# Designing a minibinder against DinB

The target is damage-inducible protein DinB from Actinomycetota.

Target sequence: MISLDMSLRHMAWADAKLFSALQELPESSLKCSYASPEWSVAHIAMHMLQGAEWYCYILTGSKWTDLREPETAADVAELSAYLQRMYTTLIEQCALPDDMVDFDDEDGMNSKPRAMVLAQAIYHSIEHRTQIAIALETSGNRAIDLDTYDLWHFLAQQER

Starting binder: IEELGDLTDAELEARRDALMAALAEAEANGDTARRTDIRNRLTELMFNVDDPALAEEFRAILRERFGPNWLRDYLYGSPFSQ

Modelled complex:
Amino acid sequence: MISLDMSLRHMAWADAKLFSALQELPESSLKCSYASPEWSVAHIAMHMLQGAEWYCYILTGSKWTDLREPETAADVAELSAYLQRMYTTLIEQCALPDDMVDFDDEDGMNSKPRAMVLAQAIYHSIEHRTQIAIALETSGNRAIDLDTYDLWHFLAQQER
Amino acid sequence: IEELGDLTDAELEARRDALMAALAEAEANGDTARRTDIRNRLTELMFNVDDPALAEEFRAILRERFGPNWLRDYLYGSPFSQ
């Protein structure tokens, strides 16, 4: 069976590849959207880090950053570096047993299973990576081919 | 991007006070985009606070000024909402 560790490592690779591709696009591409203009490529990219910081907070009580939408390739690169730091923390959590983890939310103490928080991080990444590709394609930009982000391309990269 | 975890609780409280002054101005001007940005800044500060009593002061402000869903609205907004 595929391990949760392997799935998290694929997520980290796929999102690094995505953010590198975003850095190569014209800065106007950050304004592309597929539904509402508030949910631009820039907003979705920031939101991916926001989600990753939330899951790291749930699991470890980690500190948060101030989040801003990227405006430049350098901003995208900075977001990518922070995102990879959060993903490193999530991967490390795979070494811990699947126990309930307590955390504070808006209403006080809450609790969730470790493995489900880790799995939710993977689903969150896939969902928003797809939304970025759709936002770009809605504006005629086909730079992101999600077929190249799958487990088979990840496996081939590992074998090189 | 700023590492808010490097700030002391006193520094976080000072930033909160500045944001509360900016919030009063945004509300007086009807600046809803700025008001939402201030909610987001307050949320991020709150989750870096070490003292539970200070964190609870942040929660009380956020609930009073932005309603019971302030954290959900920060985390889970939708590209399809109207």

All structures and binding changes here are computed predictions, unconfirmed by measurement.

## The binder's end loops and helix 4

If you tried Glu2→Lys + Leu4→Val + Phe80→Met in the binder, what outcome would you anticipate? A predicted decline in binding relative to the parent, meaning the best design so far. Lys2 removes a like-charge pairing with target Asp66 but loses the hydrogen bond between their backbones. Val4 keeps similar contacts, while Met80 gives up packing against target Tyr34 and Ala35. These losses may outweigh the charge relief.

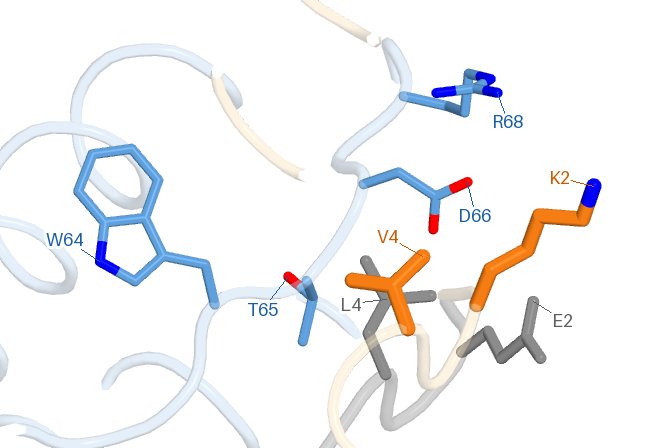
Leu4→Val and Glu2→Lys near target Thr65 and Asp66, with old side chains gray, new ones orange and target residues blue. The close-ups each come from a single predicted structure, whose polar contacts are dashed; only those that persist from model to model count as bonds in the text.

Does Glu3→Tyr + Arg63→Asn + Tyr74→Val weaken or strengthen the association? Neither, in the prediction. Position 3 trades target Tyr82 and Arg85 for Lys63, position 63 stays unengaged, and Val74 loses packing against target Gln50 and Trp64. New backbone hydrogen bonds to target Trp64 and Glu106 may compensate. The parent is kept.

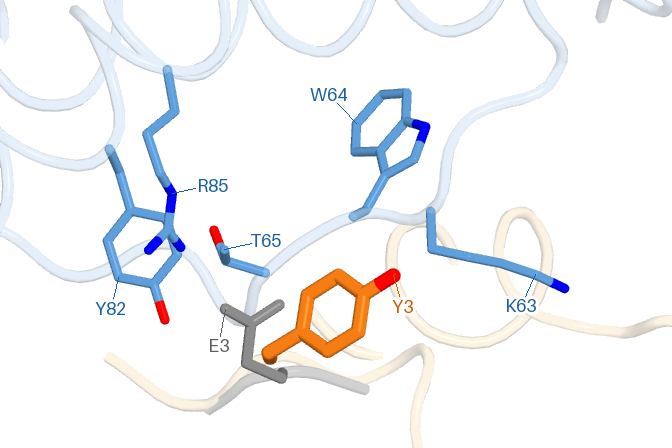
Glu3→Tyr with target Lys63, Tyr82 and Arg85.

## Around the target's Lys63–Arg68 loop

Up, down or flat: how does Asn48→Tyr + Trp70→His affect predicted binding? Sharply down. In the parent, Asn48 hydrogen-bonds to target Lys63 and Trp64, and Trp70 rests against target Glu106. The variant cannot be placed reliably, so its contacts are unknown.

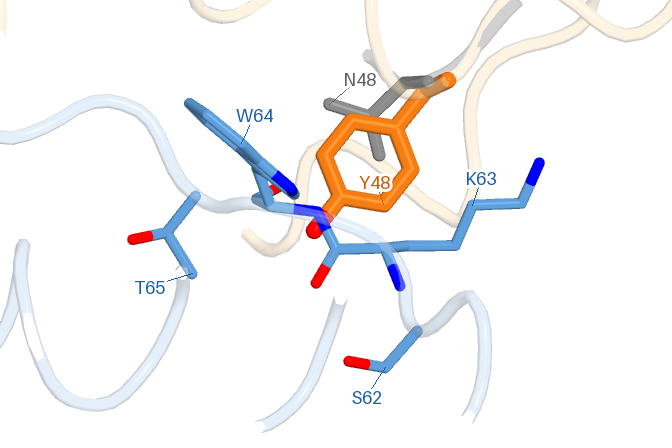
Asn48→Tyr, overlaid on the parent's pose, beside target Lys63 and Trp64.

Which tag fits Glu44→Ala + Phe47→Thr: better, worse or tie? Worse, as modelled. Ala44 loses a hydrogen bond to the backbone of target Leu67. Phe47 lay against target Trp54, Tyr57 and Trp64, whereas Thr47 reaches only Trp64. Both smaller side chains probably leave the interface underfilled.

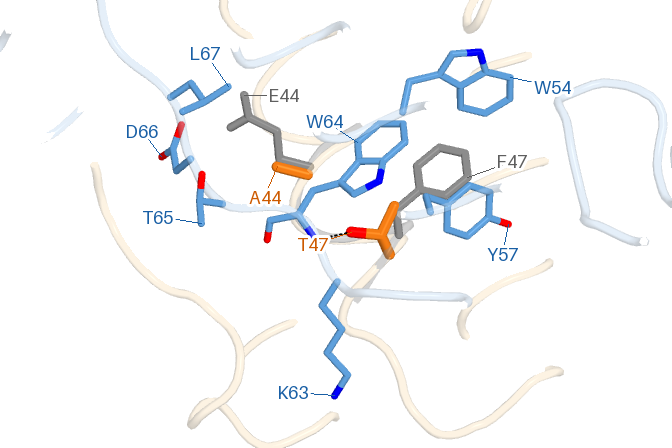
Phe47→Thr and Glu44→Ala with target Trp54, Tyr57, Trp64 and Leu67.

Assume Ile1→Phe + Glu44→Arg were introduced. Is binding predicted to drop? No, it is predicted to rise. Phe1 adds packing against target Leu67. Arg44 keeps the hydrogen bond to that residue's backbone, lies against target Trp64 and forms a salt bridge with target Asp66. Replacing an acid beside an acid with a positive charge plausibly helps, though neither substitution is tested alone. This variant becomes the parent.

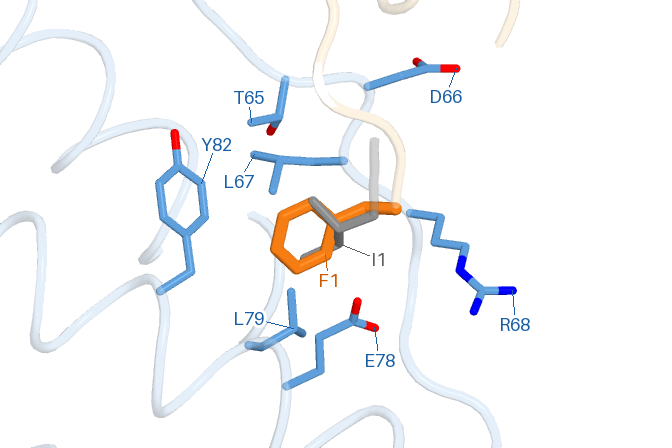
Ile1→Phe among target Leu67, Glu78, Leu79 and Tyr82.

What would you anticipate from Leu4→Phe + Asn48→Ser + Arg59→His? A decline in predicted binding. Phe4 gains contact with target Trp64, but Ser48, while keeping its hydrogen bonds, loses packing against target Lys63 and Trp64. Position 59 shifts its hydrogen bond from target Asp105 to Glu106, and binder Arg44 loses its salt bridge.

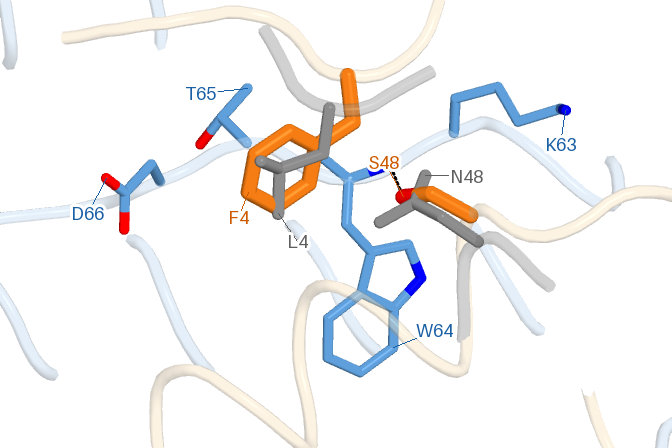
Leu4→Phe and Asn48→Ser along target Lys63 through Asp66.

Does Gly5→Ala + Ala60→Arg + Ser78→Asp weaken or strengthen binding? It is predicted to do neither. Ala5's methyl group meets target Lys63, while binder Arg44 loses packing against target Trp64. Positions 60 and 78 have little or no contact before or after, which may explain their tolerance. The parent stays.

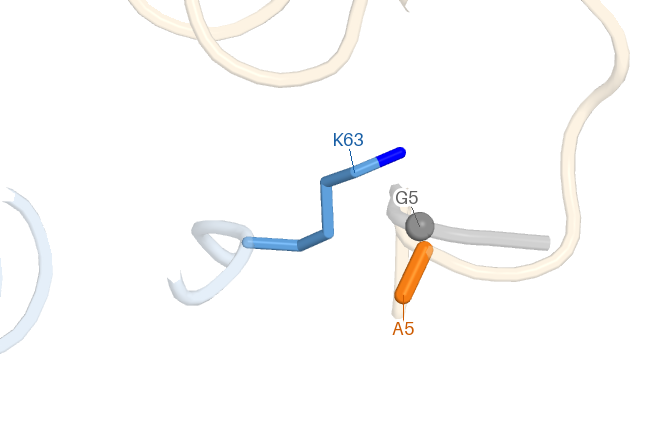
Gly5→Ala beside target Lys63.

## Around the target's Gln50, Trp54 and Trp64

Does Asn48→Val + Tyr74→Arg send predicted binding up, down or leave it flat? Far down. No dependable bound arrangement emerges. The parent's Tyr74 contacts target Gln50 and Trp64, and its Asn48 side chain hydrogen-bonds to the Trp64 backbone. Valine cannot make that bond, a possible contributor.

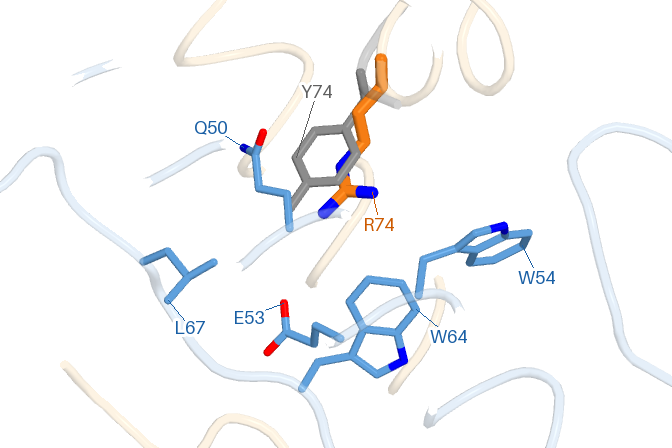
Tyr74→Arg with target Gln50, Trp54 and Trp64.

Would you tag Leu4→His + Asp50→Trp + Tyr74→Phe better, worse or tie? Much worse, by prediction. Trp50 forfeits the salt bridge to target Lys63, and His4 loses packing against target Thr65. Phe74 keeps its ring contacts but lacks the hydroxyl that bonded to target Gln50. Any of these could contribute.

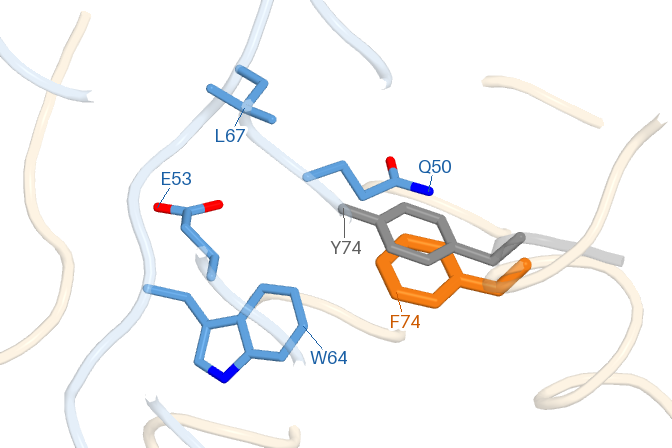
Tyr74→Phe near target Gln50 and Trp64.

Suppose Glu3→Arg + Leu75→Met + Tyr76→Phe were introduced. Is binding predicted to drop? Yes, it is. Arg3 brings a positive charge near target Arg85, suggesting repulsion. Met75 preserves leucine's contacts with target His47 and Trp54, while Phe76 loses only a glancing contact with His47.

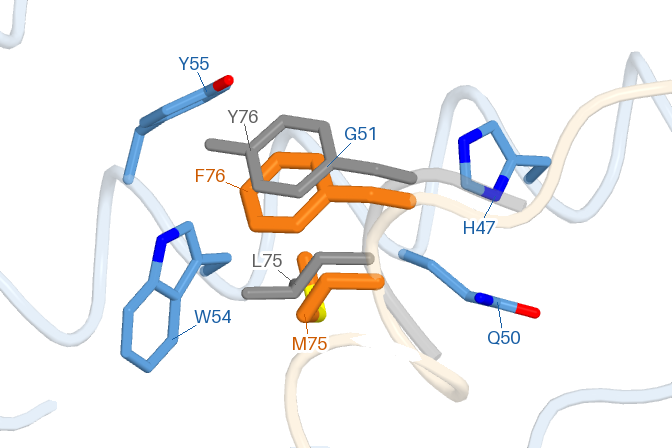
Leu75→Met and Tyr76→Phe with target His47, Gln50 and Trp54.

If you tried Leu4→Ser + Phe47→Met + Trp70→Arg, what would you expect? A steep predicted decline. The original side chains all make packing contacts: Leu4 with target Thr65 and Asp66, Phe47 with the target's aromatic cluster, and Trp70 with target Glu106. The variant's placement is too uncertain to show which loss matters.

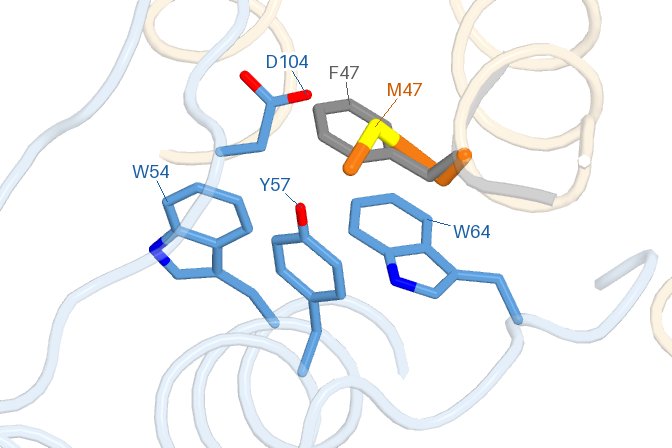
Phe47→Met with target Trp54, Tyr57 and Trp64.

Does Phe47→Arg + Leu71→Asn weaken or strengthen the association? It is predicted to weaken it greatly. Arg47 gains a salt bridge to target Glu106, but both positions let go of target Trp54, and contact with target Tyr57 disappears. Polar side chains seem poor partners for this aromatic surface.

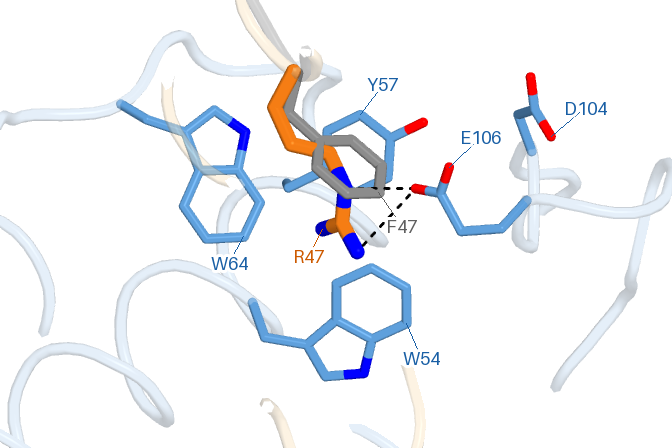
Phe47→Arg among target Trp54, Tyr57, Trp64 and Glu106.

## The target's acidic loops and the interface rim

Up, down or flat: how does Glu2→Gln + Ala53→Glu + Ala55→Arg affect predicted binding? Up. Gln2 sheds the like charge beside target Asp66 and, unlike Lys2, keeps the bond between their backbones. Where Ala55 had no lasting contact, Arg55 forms a salt bridge with target Asp104 and a hydrogen bond with target Tyr57. Position 53 remains unengaged. Better charge matching is a likely explanation, and all three substitutions pass into the new parent.

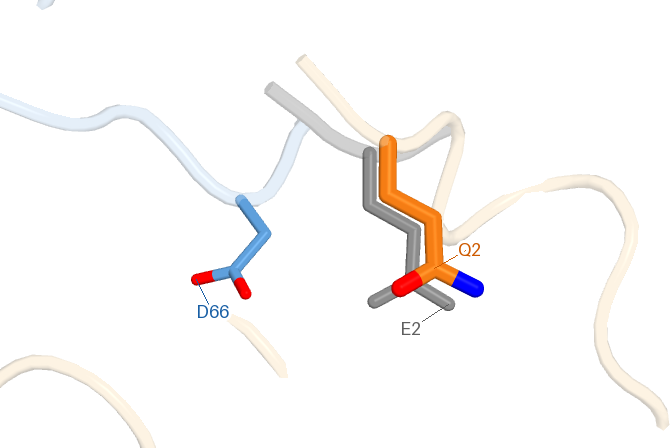
Glu2→Gln beside target Asp66.

Is Arg59→Phe + Tyr76→Asp better, worse or a tie? Worse, in the prediction. Phe59 cannot reproduce arginine's salt bridge with target Asp104 or its hydrogen bonds to the backbones of target Asp105 and Glu106. Binder Arg44 and Arg63 also lose salt bridges. Position 76 only grazes the target either way, although its new charge could matter.

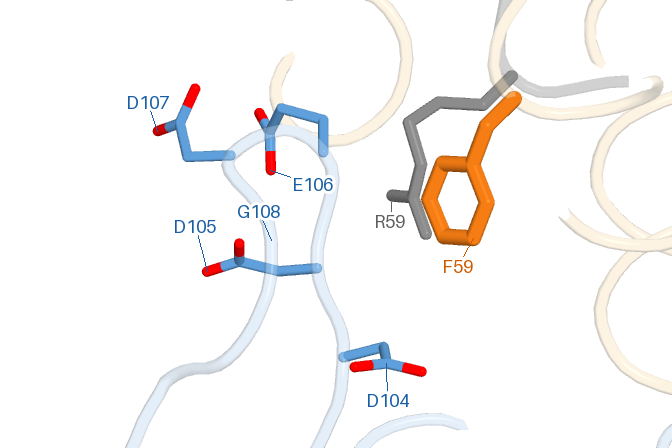
Arg59→Phe facing target Asp104, Asp105 and Glu106.

Assume Arg63→Lys + Gln82→Phe were introduced. Is binding predicted to drop? No, it is predicted to stay about level. Binder Lys63 retains the positive charge and the salt bridge to target Asp107. Phe82 loses glutamine's contact with target Trp39, apparently at little cost. The parent is retained.

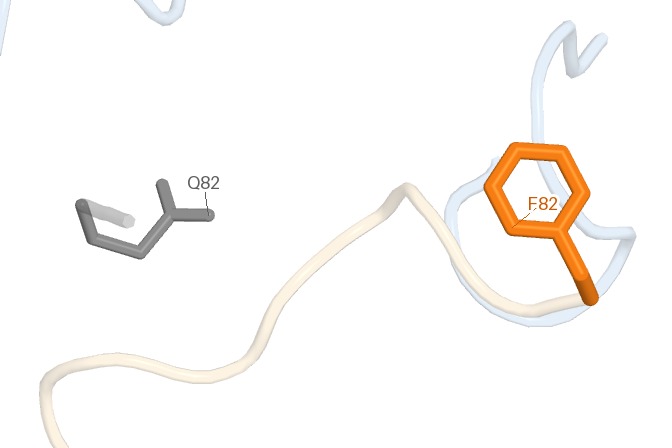
Gln82→Phe, with the parent overlaid on the new pose and no target residue near enough to draw.

## Binder helices 2 and 4

What outcome would you anticipate for Leu71→Ile + Tyr76→Phe? A large decline in predicted binding. Ile71 still meets target Trp54 and Glu106 and adds Asp105, while position 76 still brushes target His47. The contacts do not explain this result.

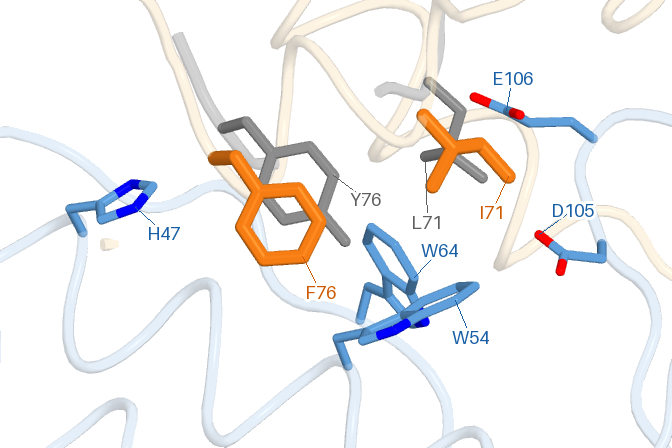
Leu71→Ile and Tyr76→Phe with target His47, Trp54, Asp105 and Glu106.

Does Arg44→Tyr + Phe47→Arg + Tyr74→Leu weaken or strengthen binding? It weakens modelled binding severely. Tyr44 loses the salt bridge to target Asp66, Arg47 leaves target Trp54, and Leu74 leaves target Trp64. New polar contacts, including Tyr44 with target Gln50 and Arg47 with target Asp104, apparently cannot compensate.

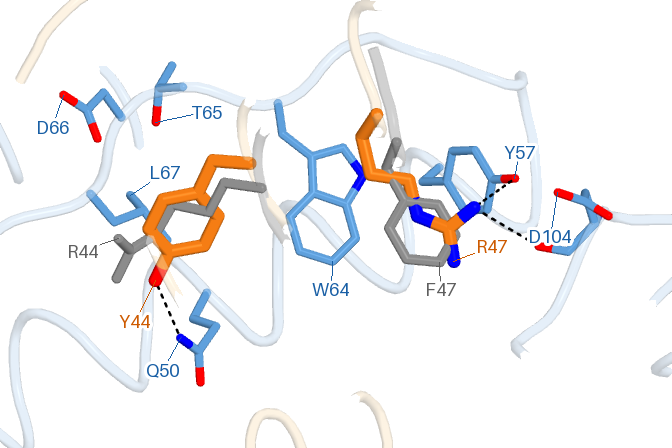
Arg44→Tyr and Phe47→Arg with target Gln50, Trp64, Asp66 and Asp104.

## The whole interface

The best design carries Ile1→Phe + Glu2→Gln + Glu44→Arg + Ala53→Glu + Ala55→Arg. Its interface is confidently modelled, and it is predicted to bind far better than the starting binder.

Final sequence: FQELGDLTDAELEARRDALMAALAEAEANGDTARRTDIRNRLTRLMFNVDDPELREEFRAILRERFGPNWLRDYLYGSPFSQ

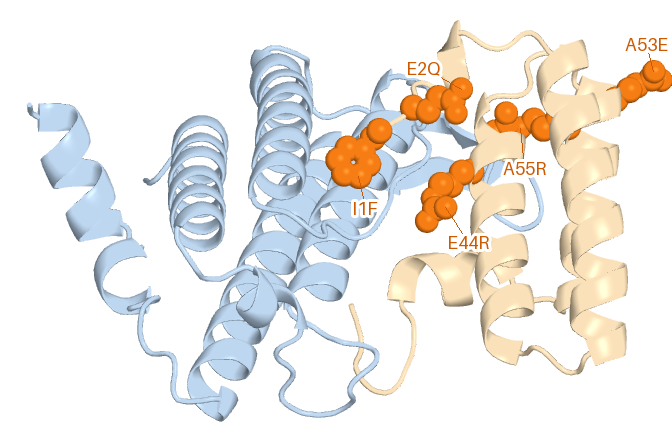
The final complex, with the target pale blue, the binder pale orange and side chains that differ from the start as orange spheres.

The predictions favor hydrophobic cover for the target's aromatic cluster: binder Phe47 against target Trp54, Tyr57 and Trp64, with binder Leu71 and Leu75 also against Trp54. Toward the edges, binder Phe1, Leu4 and Phe80 supply further packing.

Around that core, they favor matched charges and hydrogen bonds. Binder Arg44 pairs with target Asp66, whose backbone also bonds to the binder's neutral Gln2. Binder Arg55, Arg59 and either arginine or lysine at 63 face the target's acidic Asp104–Asp107 stretch. Binder Asn48 and Asp50 suit target Trp64 and Lys63.

Because substitutions came in groups, single-position lessons remain inferences. Binder positions 5, 60, 78 and 82 look tolerant, and evidence at 74 is mixed. The predictions argue against replacing binder Phe47, Asn48, Trp70 or Leu71, removing the charges at binder positions 44, 50 and 59, or placing a positive charge beside target Arg85.